# Shaping a minibinder for a Frankiaceae Rieske (2Fe-2S) protein

Target Rieske protein: MRAETTGAGPGSGARAGAGTASGARRTGAVHRLGPVAEIPVGEARAYAVDGQQIAVFRLRGGGLRAVDAVCPHAGGPLADGQSDDAVVICPLHAHVFDLSTGESASGAEPLGCYPVGLAADGTLEVTV

Starting 64-residue binder: MEYLERFFSPEQREELREAFKELLREEIRKYGGNFSDEELDKIFYEAGDYYVRYYPDRFRHIIR

Modelled complex:
Amino acid sequence: MRAETTGAGPGSGARAGAGTASGARRTGAVHRLGPVAEIPVGEARAYAVDGQQIAVFRLRGGGLRAVDAVCPHAGGPLADGQSDDAVVICPLHAHVFDLSTGESASGAEPLGCYPVGLAADGTLEVTV
Amino acid sequence: MEYLERFFSPEQREELREAFKELLREEIRKYGGNFSDEELDKIFYEAGDYYVRYYPDRFRHIIR
């Protein structure tokens, strides 16, 4: 049920609530990435977060998606892939990934998906 | 496009482009996505050479 939050840095305003001791999908660390305005609507940007790369997509219909930036098939850069609000296409071998679930029908391993939102000042925050 | 140009005629390459776009459109629609013909052509330009090379069974009717 409870998780310990190890995120620390400027702008970390609250300790995440306790999560499960094991089996949890994430530990609840919140990371501030930068102003959302740096991502044009309909585009994506990759961010280095705690030794992994996260791609944040700014949707045309509004909202955000955060997924693994590195395609699990052969390491393609997903932030550079063609996308709409529902999917991204890996630019190396055209694997299709659902931005909401990370799933791919082509048999690629699923992408990790991460909670993402905005702080009051317009800064992107992702929970890993 | 090096693989496609080396091993396939211009006519075969056109058939491969259209088959790739049809396969990808179908897959994209499974997740609620929708891409224009122009967007699919761009994806073929970027990834089609590797896609046909790595998944030749999906194009058996063309490349045998």

The target site combines nonpolar strand residues (V87, I89, A94, V96) with loops bearing Q82, D84, H93 and A105. The binder meets it with helices 2 and 3 and their connecting loop.

All structures and outcomes here are computed predictions, not measurements. Each step changes the parent, the best binder so far, and only improvements carry forward.

## Step 1: I43Y and Y55F

Q: Does this variant hold onto the target as well as its parent?

A: No, its predicted hold is far weaker. Binder I43, in helix 3, rests against target Q82 and I89, while binder Y55 is peripheral. The variant cannot be placed reliably. Tyrosine may be too bulky at 43, though neither change is tested alone.

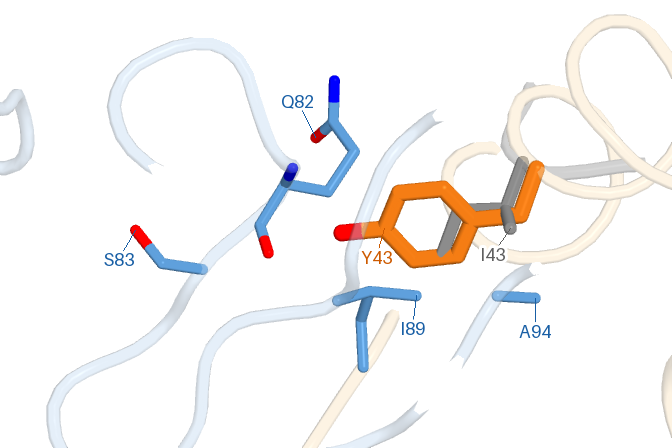
I43Y on the parent's pose, with the old side chain gray, the new one orange and target residues, including Q82 and I89, blue. Here and below, any dashes link polar atoms that lie close in one sampled model; the text counts only contacts that most of the models share.

## Step 2: Q12E, E27L, G33V and Y45E

Q: Are these changes affinity-enhancing, affinity-reducing or neutral?

A: Strongly affinity-reducing in the prediction, with no dependable pose. Of the four, only binder E27 has substantial contacts, touching target V96 and hydrogen-bonding to the target S106 backbone. A leucine side chain cannot make that bond, which may contribute.

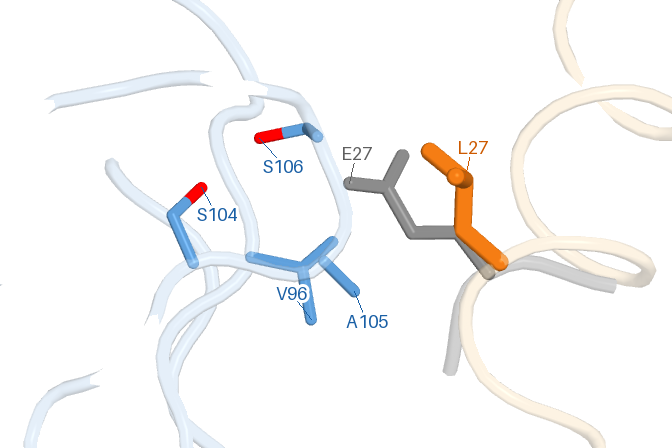
E27L beside target V96, A105 and S106.

## Step 3: G33R, F35Y, A47I and Y54Q

Q: Do these changes weaken the interaction?

A: Yes, the modelled interaction weakens greatly, and its geometry becomes uncertain. Binder F35 reaches from the loop to target Q82, S83, D84, V87 and I89, while binder A47 meets target H93. An added hydroxyl and a branched side chain could crowd these spots.

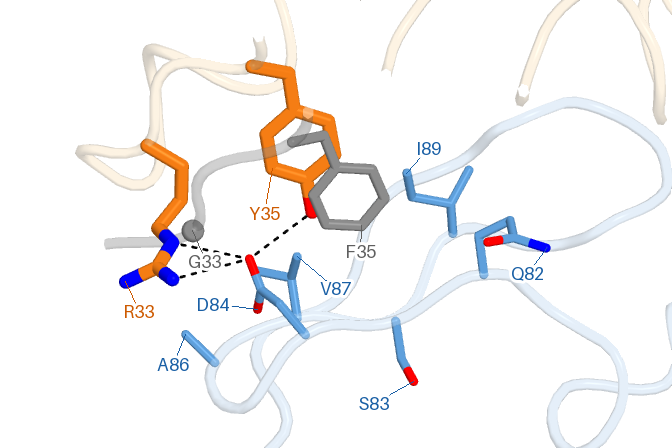
F35Y and G33R near target D84, A86 and V87.

## Step 4: F20L, N34E, F35Y and R58Y

Q: Is binding diminished in this variant?

A: Yes, predicted binding is sharply diminished, without a clear pose. In the parent, F20 touches target A94, and the binder N34 backbone hydrogen-bonds to target D84. F35Y appears again, making it a suspect, but the other changes could matter too.

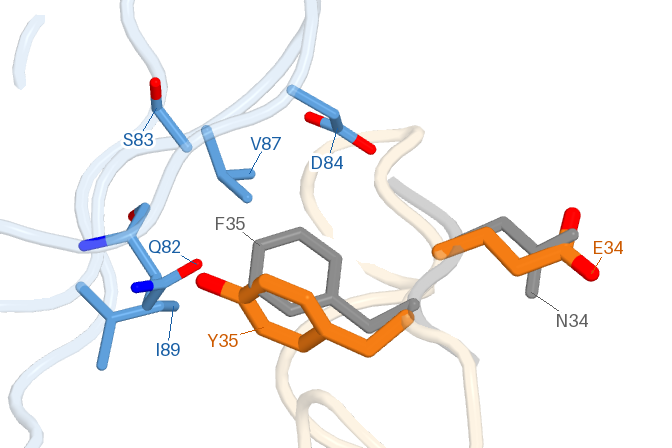
F35Y and N34E on the parent's pose, near target Q82, D84 and I89.

## Step 5: E27M, I28R, G33F and A47D

Q: With these swapped in, does the binder hold on any differently?

A: Yes, it is predicted to lose much of its hold, and its placement is unclear. Binder I28, in helix 2, lies against target I89 and V96. Burying arginine on this greasy patch is probably costly, as burying aspartate at 47 may be.

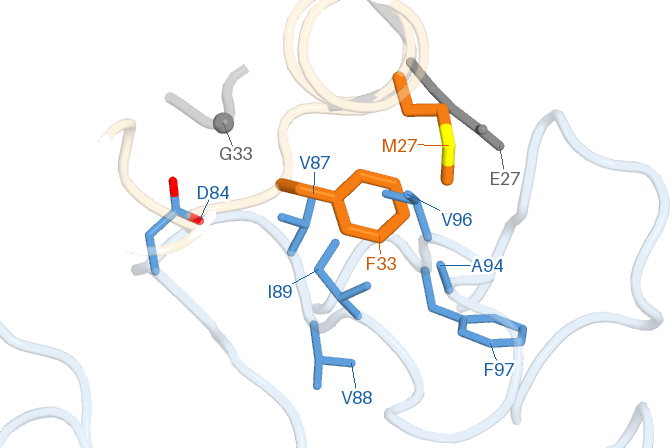
E27M and G33F on the parent's pose, with target D84, V87 and V96.

## Step 6: Y31P and R58Q

Q: Do these changes improve complementarity?

A: No, computed binding worsens greatly, leaving no trustworthy pose. Binder Y31 spans target V87, D98 and E103 to A105, hydrogen-bonding to the A105 backbone. Binder R58 has no lasting contact. Proline removes the aromatic ring and may distort helix 2.

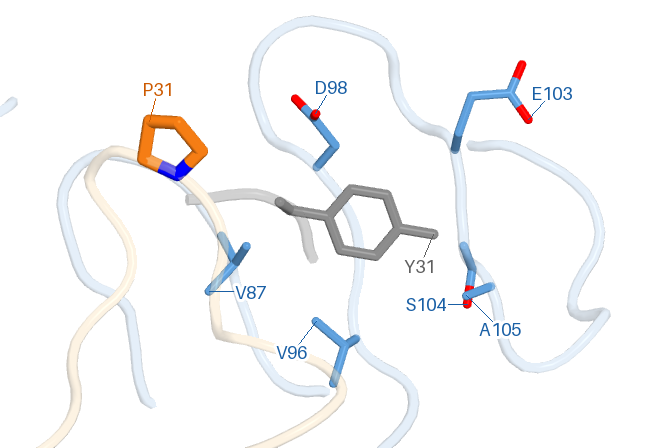
Y31P on the parent's pose, near target V87, D98 and A105.

## Step 7: I28G, G33Q, F35L and Y54R

Q: Does this variant hold on as well as before?

A: No, its predicted hold is much poorer and its position uncertain. Binder I28 and F35 together cover target V87, I89 and V96. Shrinking both plausibly strips away much of the nonpolar contact.

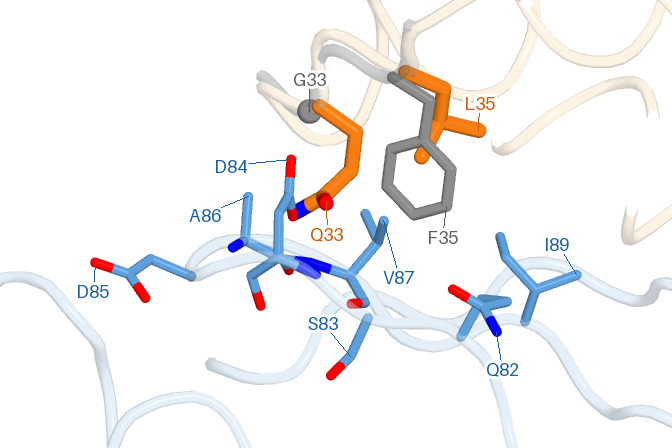
F35L and G33Q on the parent's pose, beside target D84, V87 and I89.

## Step 8: E2P and I43V

Q: Is this pair affinity-enhancing, affinity-reducing or neutral?

A: Affinity-enhancing, as modelled, and both changes join the parent. Binder V43 keeps isoleucine's contacts with target Q82 and I89. Binder L24, I28 and A47 gain contacts with target I89, V87 and A94, respectively. The smaller valine may let the helices settle closer, although P2, outside the interface in helix 1, could help indirectly.

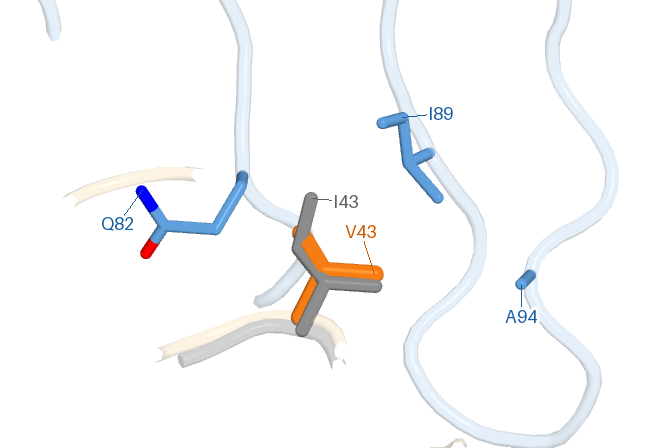
I43V with target Q82, I89 and A94.

## Step 9: I28V, F35W, V43K and Y50P

Q: Do these changes weaken the interaction?

A: Yes, severely in the prediction, and no convincing pose emerges. All four alter contact residues. Lysine brings charge toward target I89, tryptophan needs extra room, and proline may disrupt helix 3 where binder Y50 meets target H93.

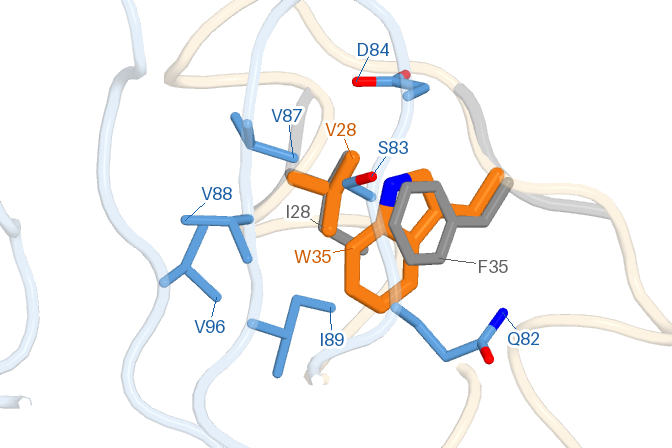
F35W and I28V on the parent's pose, near target V87, I89 and V96.

## Step 10: E27V

Q: Is binding diminished with E27V?

A: Yes, predicted binding is diminished. Valine touches target V96 and A105 but loses glutamate's hydrogen bond to target S106. Binder Y31 also loses its bond to target A105, and binder L24 leaves target I89. New packing, including binder E39 against target Q82, apparently does not compensate.

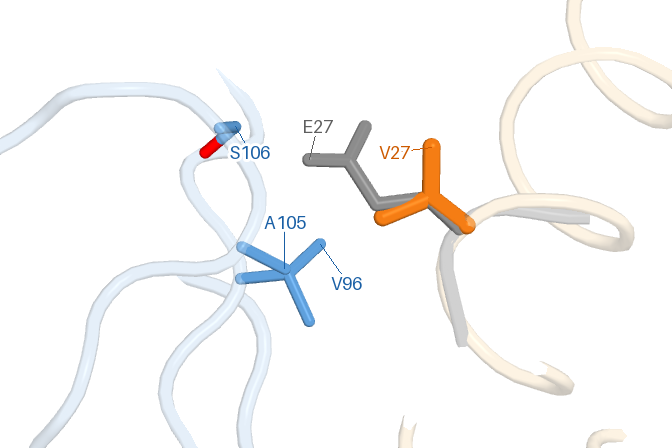
E27V beside target V96, A105 and S106.

## Step 11: A47N and Y51F

Q: With this pair in helix 3, does the binder hold on differently?

A: Yes, its modelled hold is far weaker. Binder N47 gains hydrogen bonds to the backbone of target H93 and A94 but no longer packs against H93. Target A94 keeps binder residue 51 and loses binder F20. The new bonds may not repay the cost of burying a polar amide, though Y51F could share responsibility.

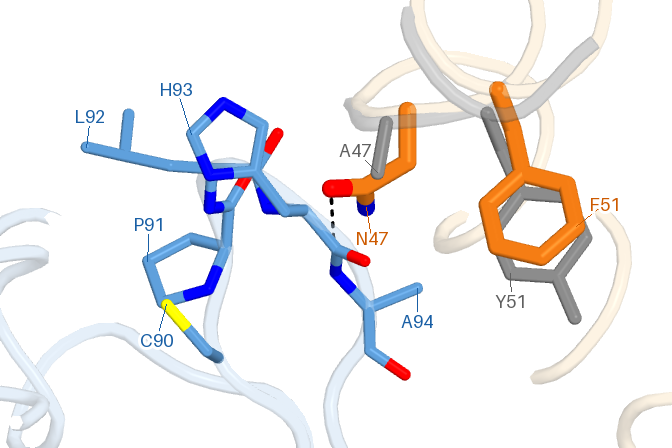
A47N and Y51F near target H93 and A94.

## Step 12: Y31Q

Q: Does Y31Q improve complementarity?

A: No, predicted binding worsens. Glutamine keeps the backbone bond to target A105 and adds one to target E103, but gives up target V87 and D98. Binder L24 and I28 lose contacts too. The broad ring seems worth more than added hydrogen bonding.

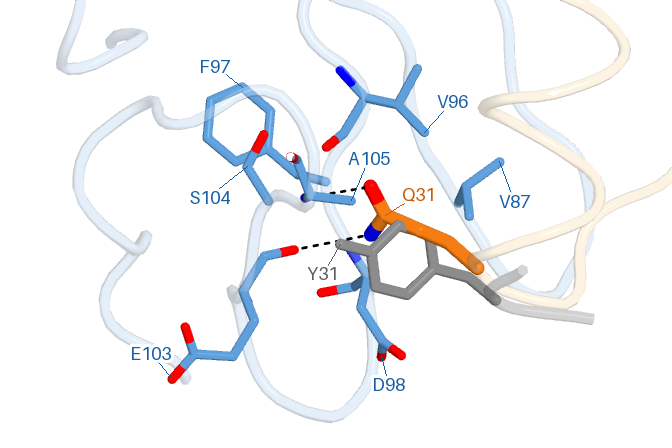
Y31Q among target V87, D98, E103 and A105.

## Step 13: E27F, Y31I, G32M and F35E

Q: Does this variant hold on as well as the parent?

A: No, it is expected to hold far less well, and its pose is unresolved. The rings of binder Y31 and F35 both disappear, and glutamate at 35 would face nonpolar target V87 and I89, a likely mismatch.

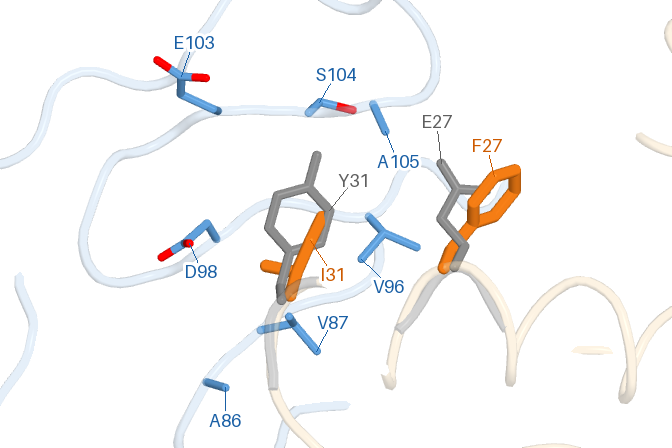
Y31I and E27F on the parent's pose, near target V87, V96 and A105.

## Step 14: G32S

Q: Is G32S affinity-enhancing, affinity-reducing or neutral?

A: Affinity-reducing, by prediction. Either residue only grazes target A86, so contacts do not explain the result. Glycine may permit a loop shape that serine resists.

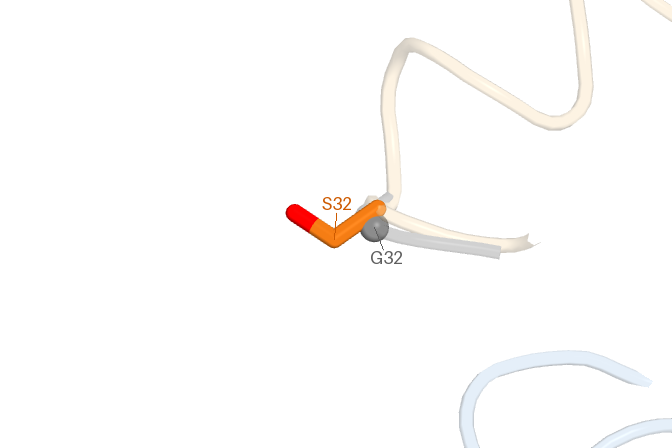
G32S, with no target residue close enough to draw.

## Step 15: M1P, L24F, K30P and V52I

Q: Do these changes weaken the interaction?

A: No, the modelled interaction tightens, and all four carry forward. In helix 2, F24 trades leucine's contact with target I89 for target A94 and V96, a nonpolar surface that plausibly suits a ring. The other three make no lasting contact.

Binder E39 gains a salt bridge to target R60, plus packing and a hydrogen bond with target Q82, while binder F20, E27 and Y31 shed some packing. This suggests a shift in seating that cannot be assigned to one change.

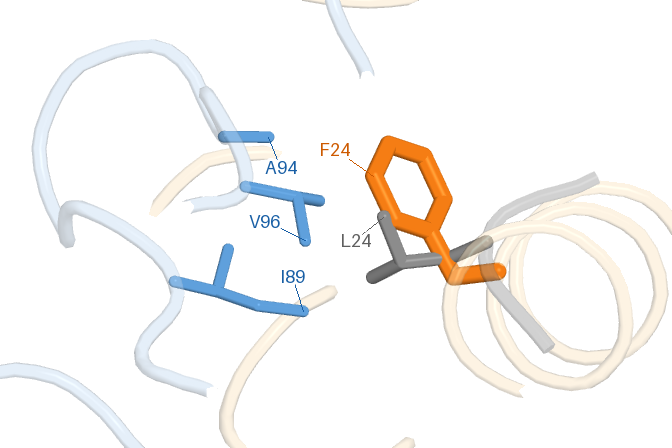
L24F with target I89, A94 and V96.

## Step 16: E46S and A47I

Q: Is binding diminished with this pair?

A: Yes, computed binding falls steeply. Serine nearly loses binder E46's contact with target P91, while isoleucine reaches target P91 as well as A94. Binder Y31 and Y50 gain hydrogen bonds, but binder K42 loses its bond to the target D80 backbone. Bulk at 47 may displace helix 3.

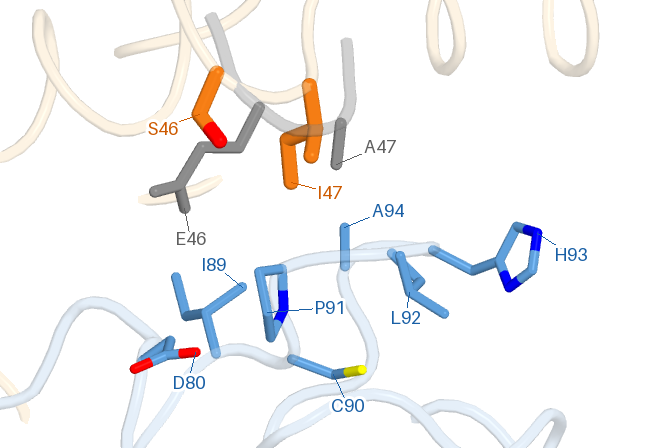
A47I and E46S near target D80, P91 and A94.

## Step 17: F35A and Y51F

Q: With these swapped in, does the binder hold on differently?

A: Yes, its predicted hold drops sharply, with no reliable placement. Binder Y51 now only brushes target H93 and A94, so removing the F35 ring from target V87 and I89 is the likelier cause.

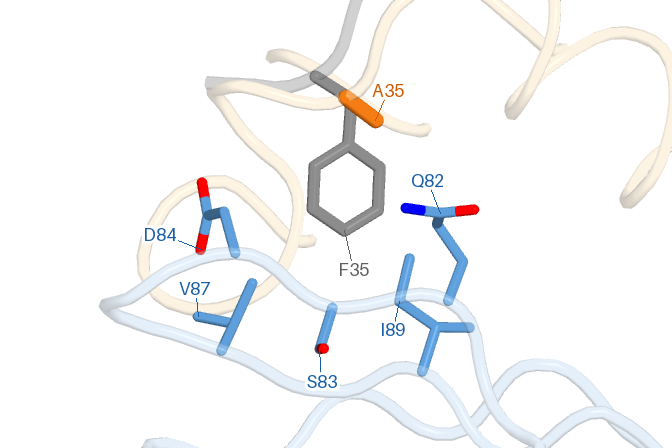
F35A on the parent's pose, beside target Q82, V87 and I89.

## Step 18: Y54E

Q: Does Y54E improve complementarity?

A: Predicted binding does improve, and the change is kept. In this parent, helix 3 residue Y54 has no persistent target contact, and glutamate adds none, so contacts leave the gain unexplained.

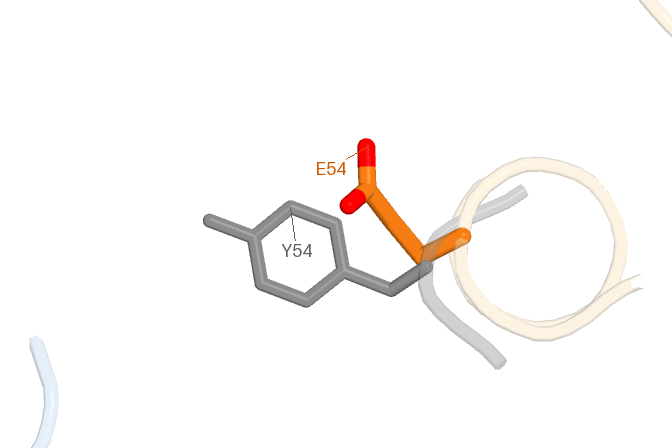
Y54E, with no target residue near enough to show.

## The resulting design

The best design carries M1P, E2P, L24F, K30P, V52I, I43V and Y54E, and is predicted to bind far better than the start, with a confidently modelled interface.

Final binder: PPYLERFFSPEQREELREAFKELFREEIRPYGGNFSDEELDKVFYEAGDYYIREYPDRFRHIIR

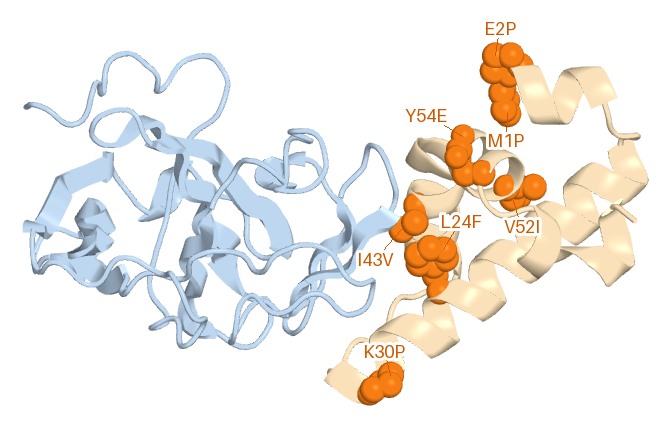
The final complex, with the target pale blue, the binder pale orange and side chains changed from the start as orange spheres.

## What this target wants

The predictions favor nonpolar cover for target V87, I89, A94 and V96, supplied by aromatic F24 and F35, branched I28 and V43, and small A47 on the binder. Binder Y31 adds a ring against target D98 and A105, as binder Y50 does against target H93. Around these, binder E39 pairs with target R60 and Q82, binder K42 bonds to target D80, and the binder N34 backbone bonds to target D84.

Single changes favor binder glutamate over valine at 27, tyrosine over glutamine at 31, glycine over serine at 32, and glutamate over tyrosine at 54. With less certainty, because the changes come in groups, the predictions argue against replacing F35, putting charge on the nonpolar patch, adding bulk at 43 or 47, or placing proline at 31 or 50.